# Design review: a minibinder against an RloB-like protein

The target was an RloB-like protein from Bacteroidales.

Target sequence: MGRTVTKSIAIIGEGETEWFYFDSLRVACRYPFKVAPDFPQHSDINHILKLVESYLSKQYDFIVCLFDMDRLFQFPSEMQLYQRAKKKYAAKRYAGRVMFVETNPCTEFWFLLHFLPNVVFRRYENYKQLLPELQKYMPGYEKTKRYFIRTNLYKYLTENGDLERAMSNSEKLCQLCKESPEDLNAFSEIHKVVELLINI

Starting binder sequence: MVKLSPAEIRELHRRLLRVARRFHAYFRTRGTKNPKGRLLQRYLVSAIKRARRRPELARLYRYMRRLAKRYGVKVPS

All structures and changes in binding described here were computed predictions, not measurements.

## 1. Ala47Tyr

According to the structural model, Ala47Tyr decreased binding to the target. In the starting design, Ala47 sat on the binder's second helix and only grazed the target's Glu164. The tyrosine variant could not be placed reliably, so its contacts were unknown, although a large ring may have been hard to fit where a methyl group had been. The starting design remained the incumbent.

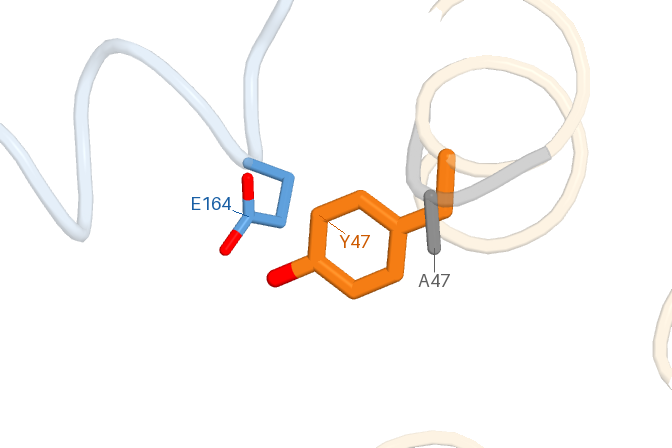
Ala47Tyr laid onto the incumbent's pose beside target Glu164, with the old side chain in gray, the new one in orange and the target in blue. In every panel, a dashed line is a polar contact in that particular model; the text follows the consensus of the predictions, so the two can differ.

## 2. Leu39Val

Leu39Val was predicted to make binding weaker. Leu39, on the second helix, nestled against a largely hydrophobic patch formed by the target's Cys29, Tyr154, Leu197 and Ile198. No dependable complex emerged for the variant, and it was dropped. Valine is shorter and, being beta-branched, less suited to a helix, so it probably filled the patch less well.

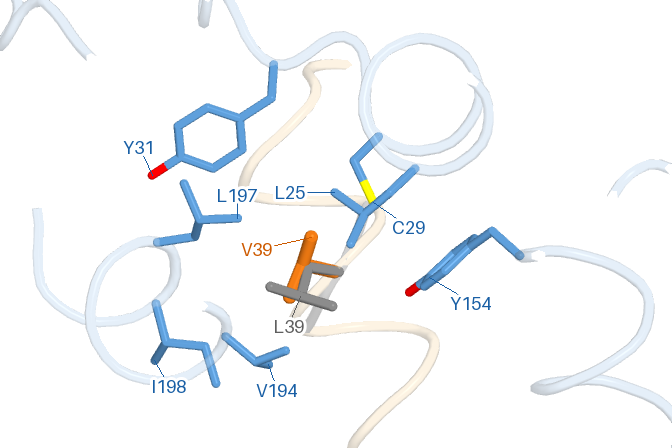
Leu39Val laid onto the incumbent's pose, among target Leu25, Cys29, Tyr31, Tyr154, Val194, Leu197 and Ile198.

## 3. Gly37Ser

The model indicated that Gly37Ser weakened the interface with the target. Gly37, on the second helix, had no consistent contact with the target, and the placement of the serine variant was uncertain. The contacts therefore did not explain the loss. Glycine was retained.

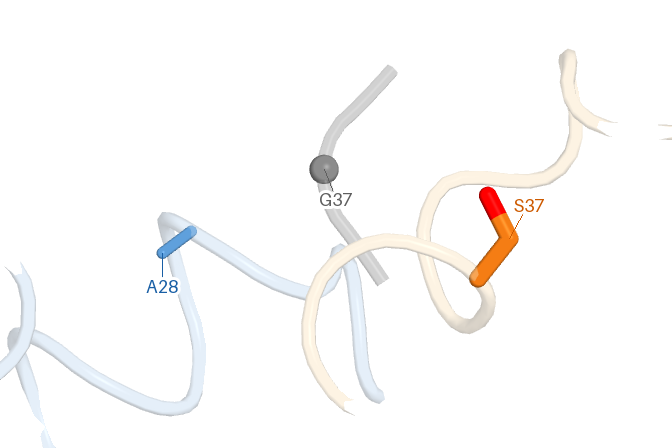
Gly37Ser superimposed on the incumbent's pose, with target Ala28.

## 4. Val2Ala

The predicted interaction between the target and the Val2Ala variant suffered. Val2 lay in the loop at the binder's N-terminus, just brushing the target's Asn118. With alanine, the model did not settle on a binding arrangement. So faint an original contact offered little explanation, and the incumbent stood.

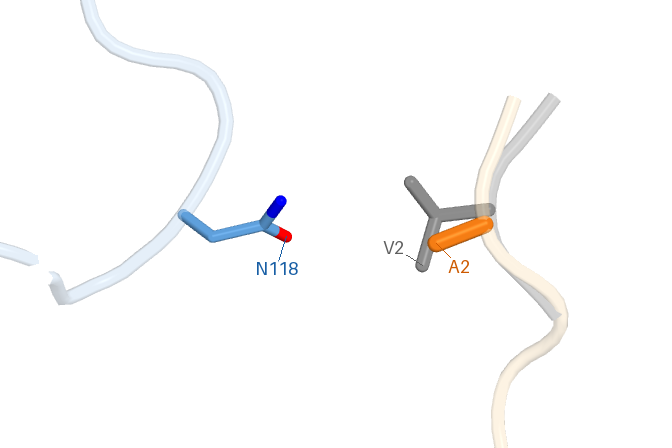
Val2Ala superimposed on the incumbent's pose, with target Asn118.

## 5. Tyr43Arg

In the structural model, Tyr43Arg reduced binding to the target. From the second helix, Tyr43 rested against the target's Leu163, Glu164, Met167 and Ile198. The arginine variant gave no trustworthy structure of the complex and was set aside. Although Glu164 offered a possible charge partner, the rest of this surface was nonpolar and likely suited an aromatic ring better than a charged group.

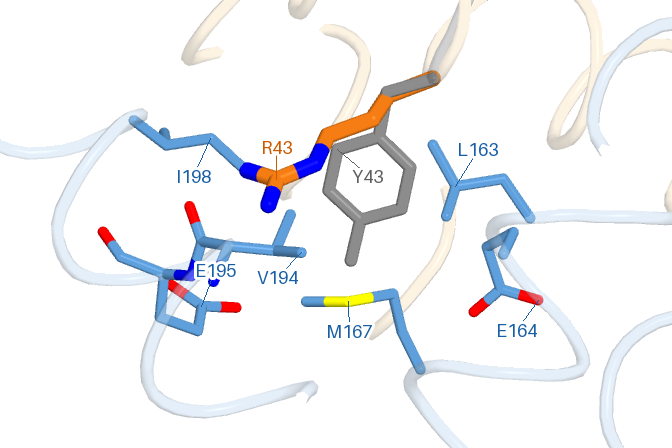
Tyr43Arg laid onto the incumbent's pose, among target Leu163, Glu164, Met167, Val194, Glu195 and Ile198.

## 6. Arg50Tyr

Arg50Tyr made the computed binding weaker. Arg50, on the second helix, lay against the target's Asp162, Glu164 and Arg165, forming a salt bridge with Glu164 and a hydrogen bond to Ser168. The tyrosine's contacts could not be assigned with confidence. The mutation removed a positive charge from beside the target's Arg165, but the attraction to the neighbouring acidic residues plausibly mattered more than that repulsion. Arginine stayed.

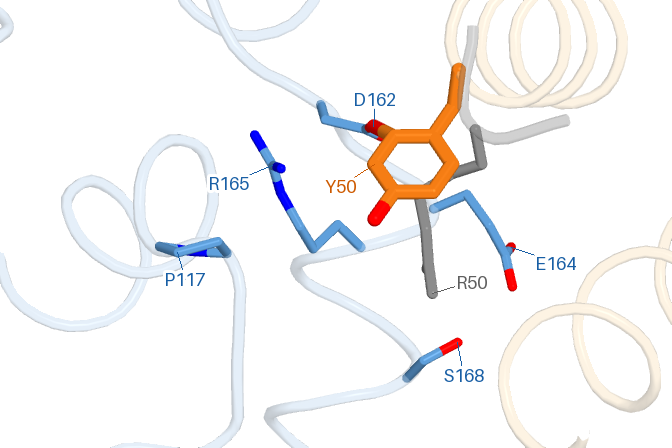
Arg50Tyr with target Pro117, Asp162, Glu164, Arg165 and Ser168.

## 7. Lys49Tyr

Modelling suggested that Lys49Tyr weakened the interface. Lys49, on the second helix, hydrogen-bonded to the backbone of the target's Glu159. The variant had no well-defined position on the target and was not kept. A flexible chain ending in an amine may have reached that backbone more easily than a rigid phenol could.

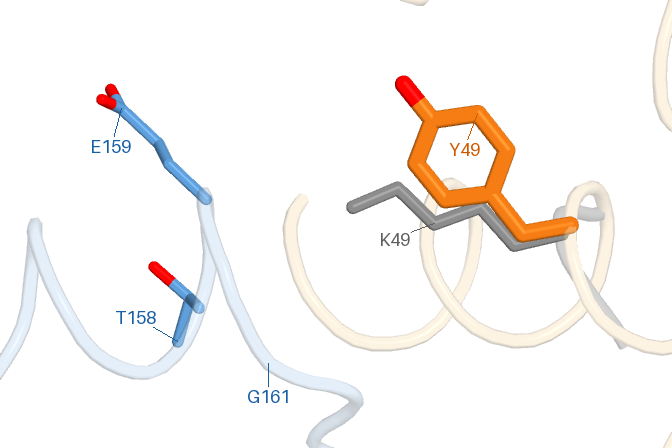
Lys49Tyr overlaid on the incumbent's pose, with target Thr158, Glu159 and Gly161.

## 8. Ser46Asn

The modelled interaction between the target and the Ser46Asn variant deteriorated. Ser46, on the second helix, sat against the target's Leu163 and Glu164 and hydrogen-bonded to the backbone of Leu163. The variant's pose was too uncertain to interpret. Asparagine can also form hydrogen bonds, but its extra bulk may have prevented so close an approach to the main chain. The starting design was still the incumbent.

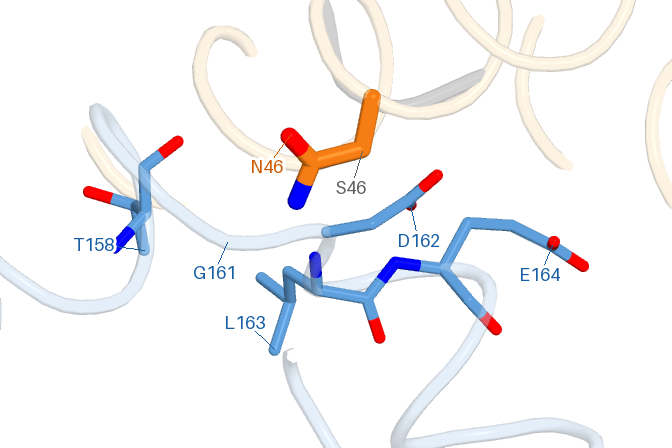
Ser46Asn overlaid on the incumbent's pose, with target Thr158, Gly161, Asp162, Leu163 and Glu164.

## 9. Arg30His

According to the structural model, Arg30His greatly increased binding to the target. Neither arginine nor histidine at this position on the binder's first helix held a lasting contact with the target, and the differences appeared elsewhere. Binder Arg38 gained a hydrogen bond to the backbone of target Cys29, and binder Arg53 a salt bridge with target Asp162. Binder Arg15 lost its salt bridge with target Glu171 but gained a hydrogen bond to target Ser168, while binder Arg50 lost its own bond to that serine.

The effect was presumably indirect, perhaps a change in how the helices sat against the target, and the contacts did not account for its size. This design became the incumbent.

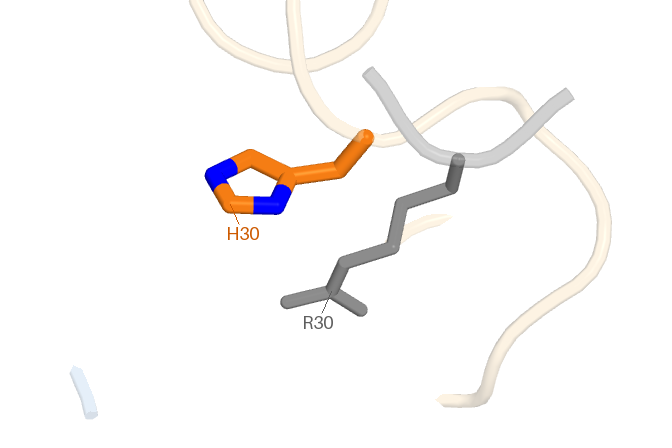
Arg30His on the binder, with no target residue near enough to be drawn.

## 10. Leu40Phe

Leu40Phe made predicted binding weaker than that of the new incumbent. Leucine and phenylalanine at this second-helix position both leaned on the target's Ile198, but in the variant the binder's neighbouring Leu39 lost contact with target Leu197. The larger ring found no additional partner and may have nudged Leu39 out of place. Leucine was retained.

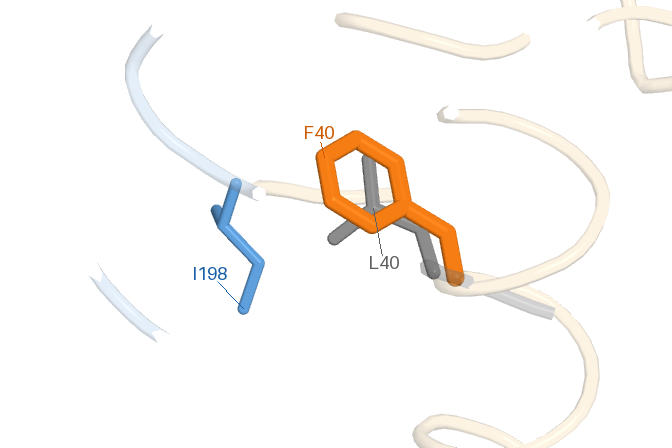
Leu40Phe beside target Ile198.

## 11. Lys49Leu

The model indicated that Lys49Leu weakened the interface with the target. The lysine's hydrogen bond to the backbone of target Glu159 disappeared, and leucine made no persistent contact in its place. Binder Ser46 gained a hydrogen bond to target Asp162, while binder Leu39 lost its contact with target Val194. Together with Lys49Tyr, this suggested that the target's polar rim preferred a flexible, positively charged donor to an aromatic or aliphatic group. The incumbent was unchanged.

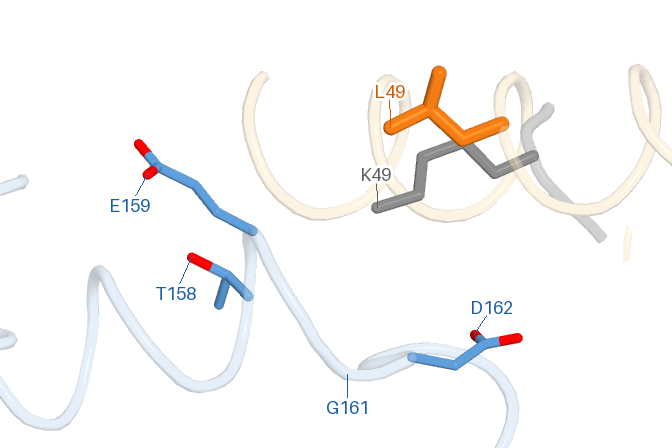
Lys49Leu with target Thr158, Glu159, Gly161 and Asp162.

## 12. Leu16His

The computed interaction between the target and the Leu16His variant suffered badly. Leu16, on the first helix, touched the target's Glu164, as did the histidine. On the second helix, however, Leu39 lost contact with target Val194, and Ser46 with target Glu164. A polar ring in place of leucine may have disturbed the packing between the binder's helices, though these modest contact changes did not fully explain so large a drop. The mutation was discarded.

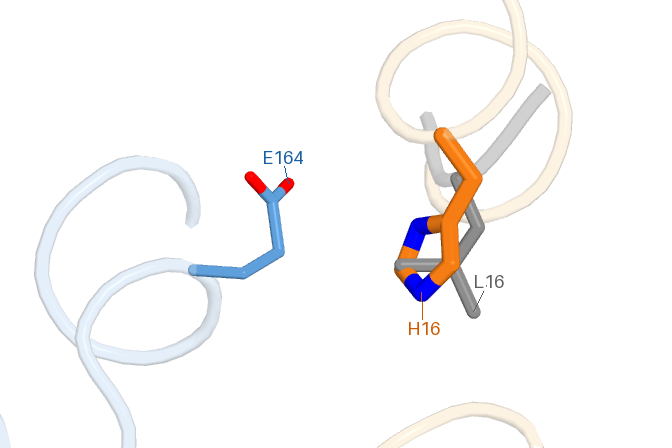
Leu16His beside target Glu164.

## 13. Pro35Met

In the structural model, Pro35Met decreased binding to the target. Pro35, at the start of the second helix, lay along the target loop of Arg30, Tyr31 and Pro32, whereas methionine touched only Arg30. Binder Arg38 lost its hydrogen bond to the backbone of target Cys29, and binder Arg15 traded its bonds to target Glu164 and Ser168 for a salt bridge with Glu171.

There were also gains, as binder Leu39 reached target Tyr31 and binder Lys49 paired with target Asp162, but they evidently did not compensate. The compact proline ring probably matched the loop better, and it was kept.

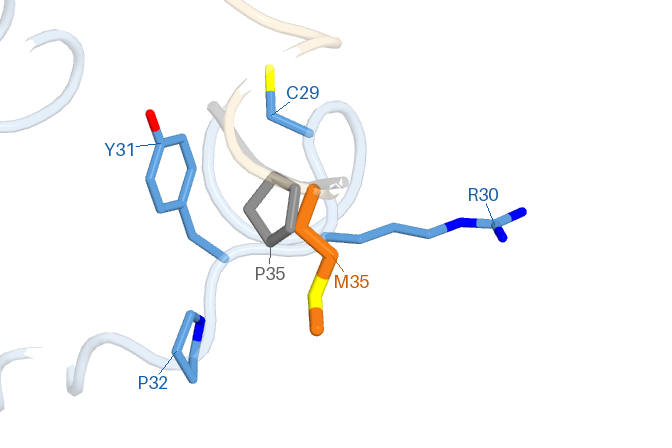
Pro35Met with target Cys29, Arg30, Tyr31 and Pro32.

## 14. Phe27Val

Phe27Val was predicted to make binding stronger. Neither residue at this first-helix position engaged the target consistently. Elsewhere, binder Arg15 and Arg18 gained salt bridges with target Glu171 and Glu195, respectively, and binder Lys36 gained a hydrogen bond to the backbone of target Ile198. In exchange, binder Arg42 lost its hydrogen bond to target Thr158, and binder Leu39 and Tyr43 lost their respective contacts with target Val194 and Ile198.

The smaller side chain may have let the first helix settle with its arginines nearer the target's glutamates. The design, now carrying Phe27Val and Arg30His, became the incumbent.

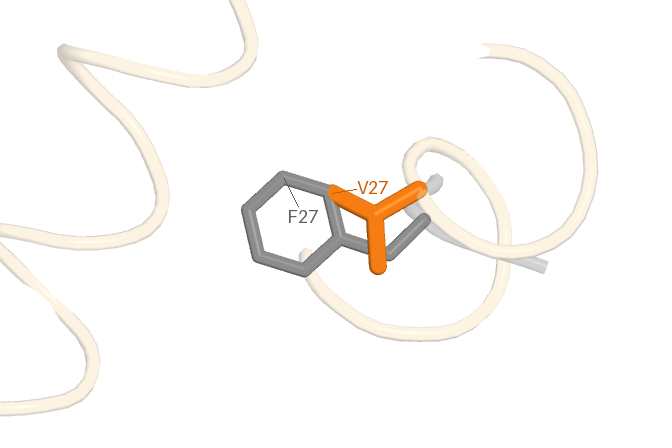
Phe27Val on the binder, with no target residue within drawing range.

## 15. Arg42His

Modelling suggested that Arg42His strengthened the interface. In the incumbent, Arg42 stretched from the second helix across the target's Ala28, Cys29 and Tyr154 and hydrogen-bonded to the backbone of Ala28. Histidine engaged Tyr154 alone, through both packing and a hydrogen bond. Around it, binder Leu39 exchanged target Leu197 for Tyr31, and binder Tyr43 exchanged target Val194 for Ile198. Binder Ser46 also came against target Asp162, while binder Pro35 parted from target Pro32.

A compact polar ring seemed to complement the target's tyrosine better than a long, flexible chain did. Arg42His was carried forward in the new incumbent.

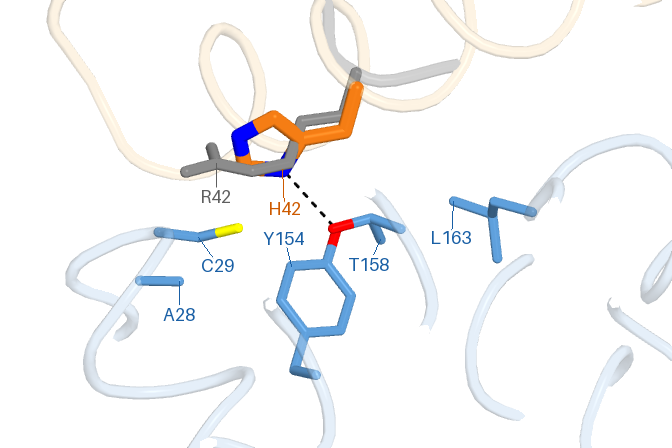
Arg42His with target Ala28, Cys29, Tyr154, Thr158 and Leu163.

## 16. Asn34Thr

The predicted interaction between the target and the Asn34Thr variant was essentially unaffected. Asn34, in the loop before the second helix, only skimmed the target's Cys29, and threonine did the same. Exchanging one small polar residue for another at the edge of the interface appeared to matter little, and the incumbent was retained.

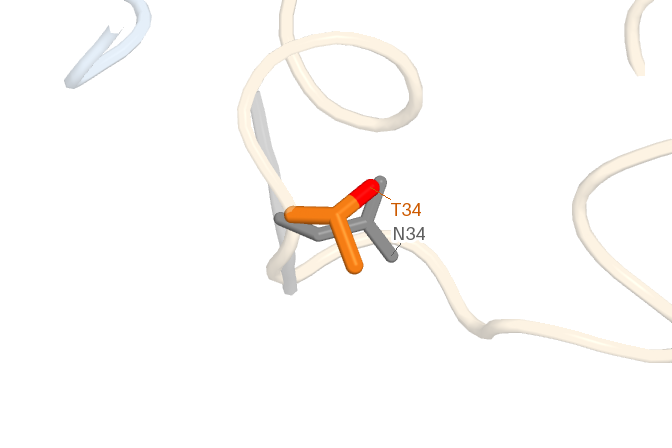
Asn34Thr on the binder, with no target residue close enough to be shown.

## The final design

The best design combined Phe27Val, Arg30His and Arg42His. It was predicted to bind far better than the starting design, and its interface was modelled with confidence.

Final binder sequence: MVKLSPAEIRELHRRLLRVARRFHAYVRTHGTKNPKGRLLQHYLVSAIKRARRRPELARLYRYMRRLAKRYGVKVPS

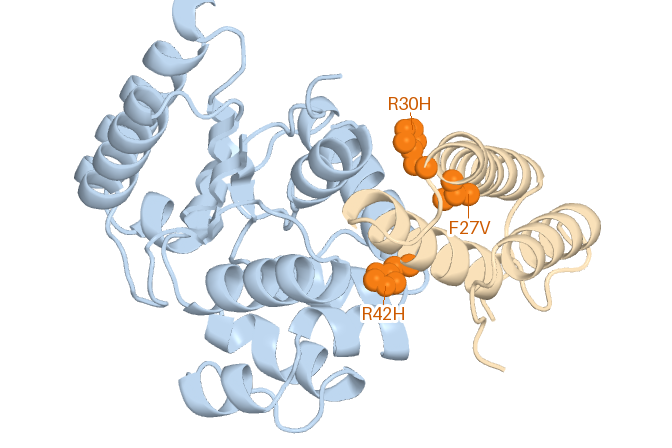
The whole final complex, with the target in pale blue, the binder in pale orange and the side chains that differ from the start as orange spheres.

## What the target wanted from a binder

The predictions favored a hydrophobic centre on the binder's second helix. Leu39, Leu40 and Tyr43 gathered around the target's Ile198, with Leu39 extending to target Cys29 and Tyr31, and Tyr43 to target Leu163 and Met167. Beside this centre, compact side chains did best: Pro35 against the target loop at Arg30 and Tyr31, His42 bonded to target Tyr154, and Ser46 close to the backbone of target Leu163 and Glu164.

Around the edge, the favored design met the target's acidic residues with positive charges. Binder Arg15 paired with target Glu164 and Glu171, binder Arg18 and Arg22 with Glu195, binder Lys49 with Asp162, and binder Arg50 with Glu164. Binder Lys36 and Arg38 added hydrogen bonds to the target's backbone. Of these basic residues, only Lys49 and Arg50 were varied, so the case for the others rested on modelled contacts alone.

The predictions argued against shortening Leu39, enlarging Leu40, Ser46 or Ala47, putting arginine at position 43, and removing the charge of Lys49 or Arg50. They also favored keeping Val2, Pro35 and Gly37, and strongly preferred leucine to histidine at position 16. Finally, they favored Val27 and His30 on the binder's first helix, which had no steady hold on the target and probably helped by positioning the residues that did.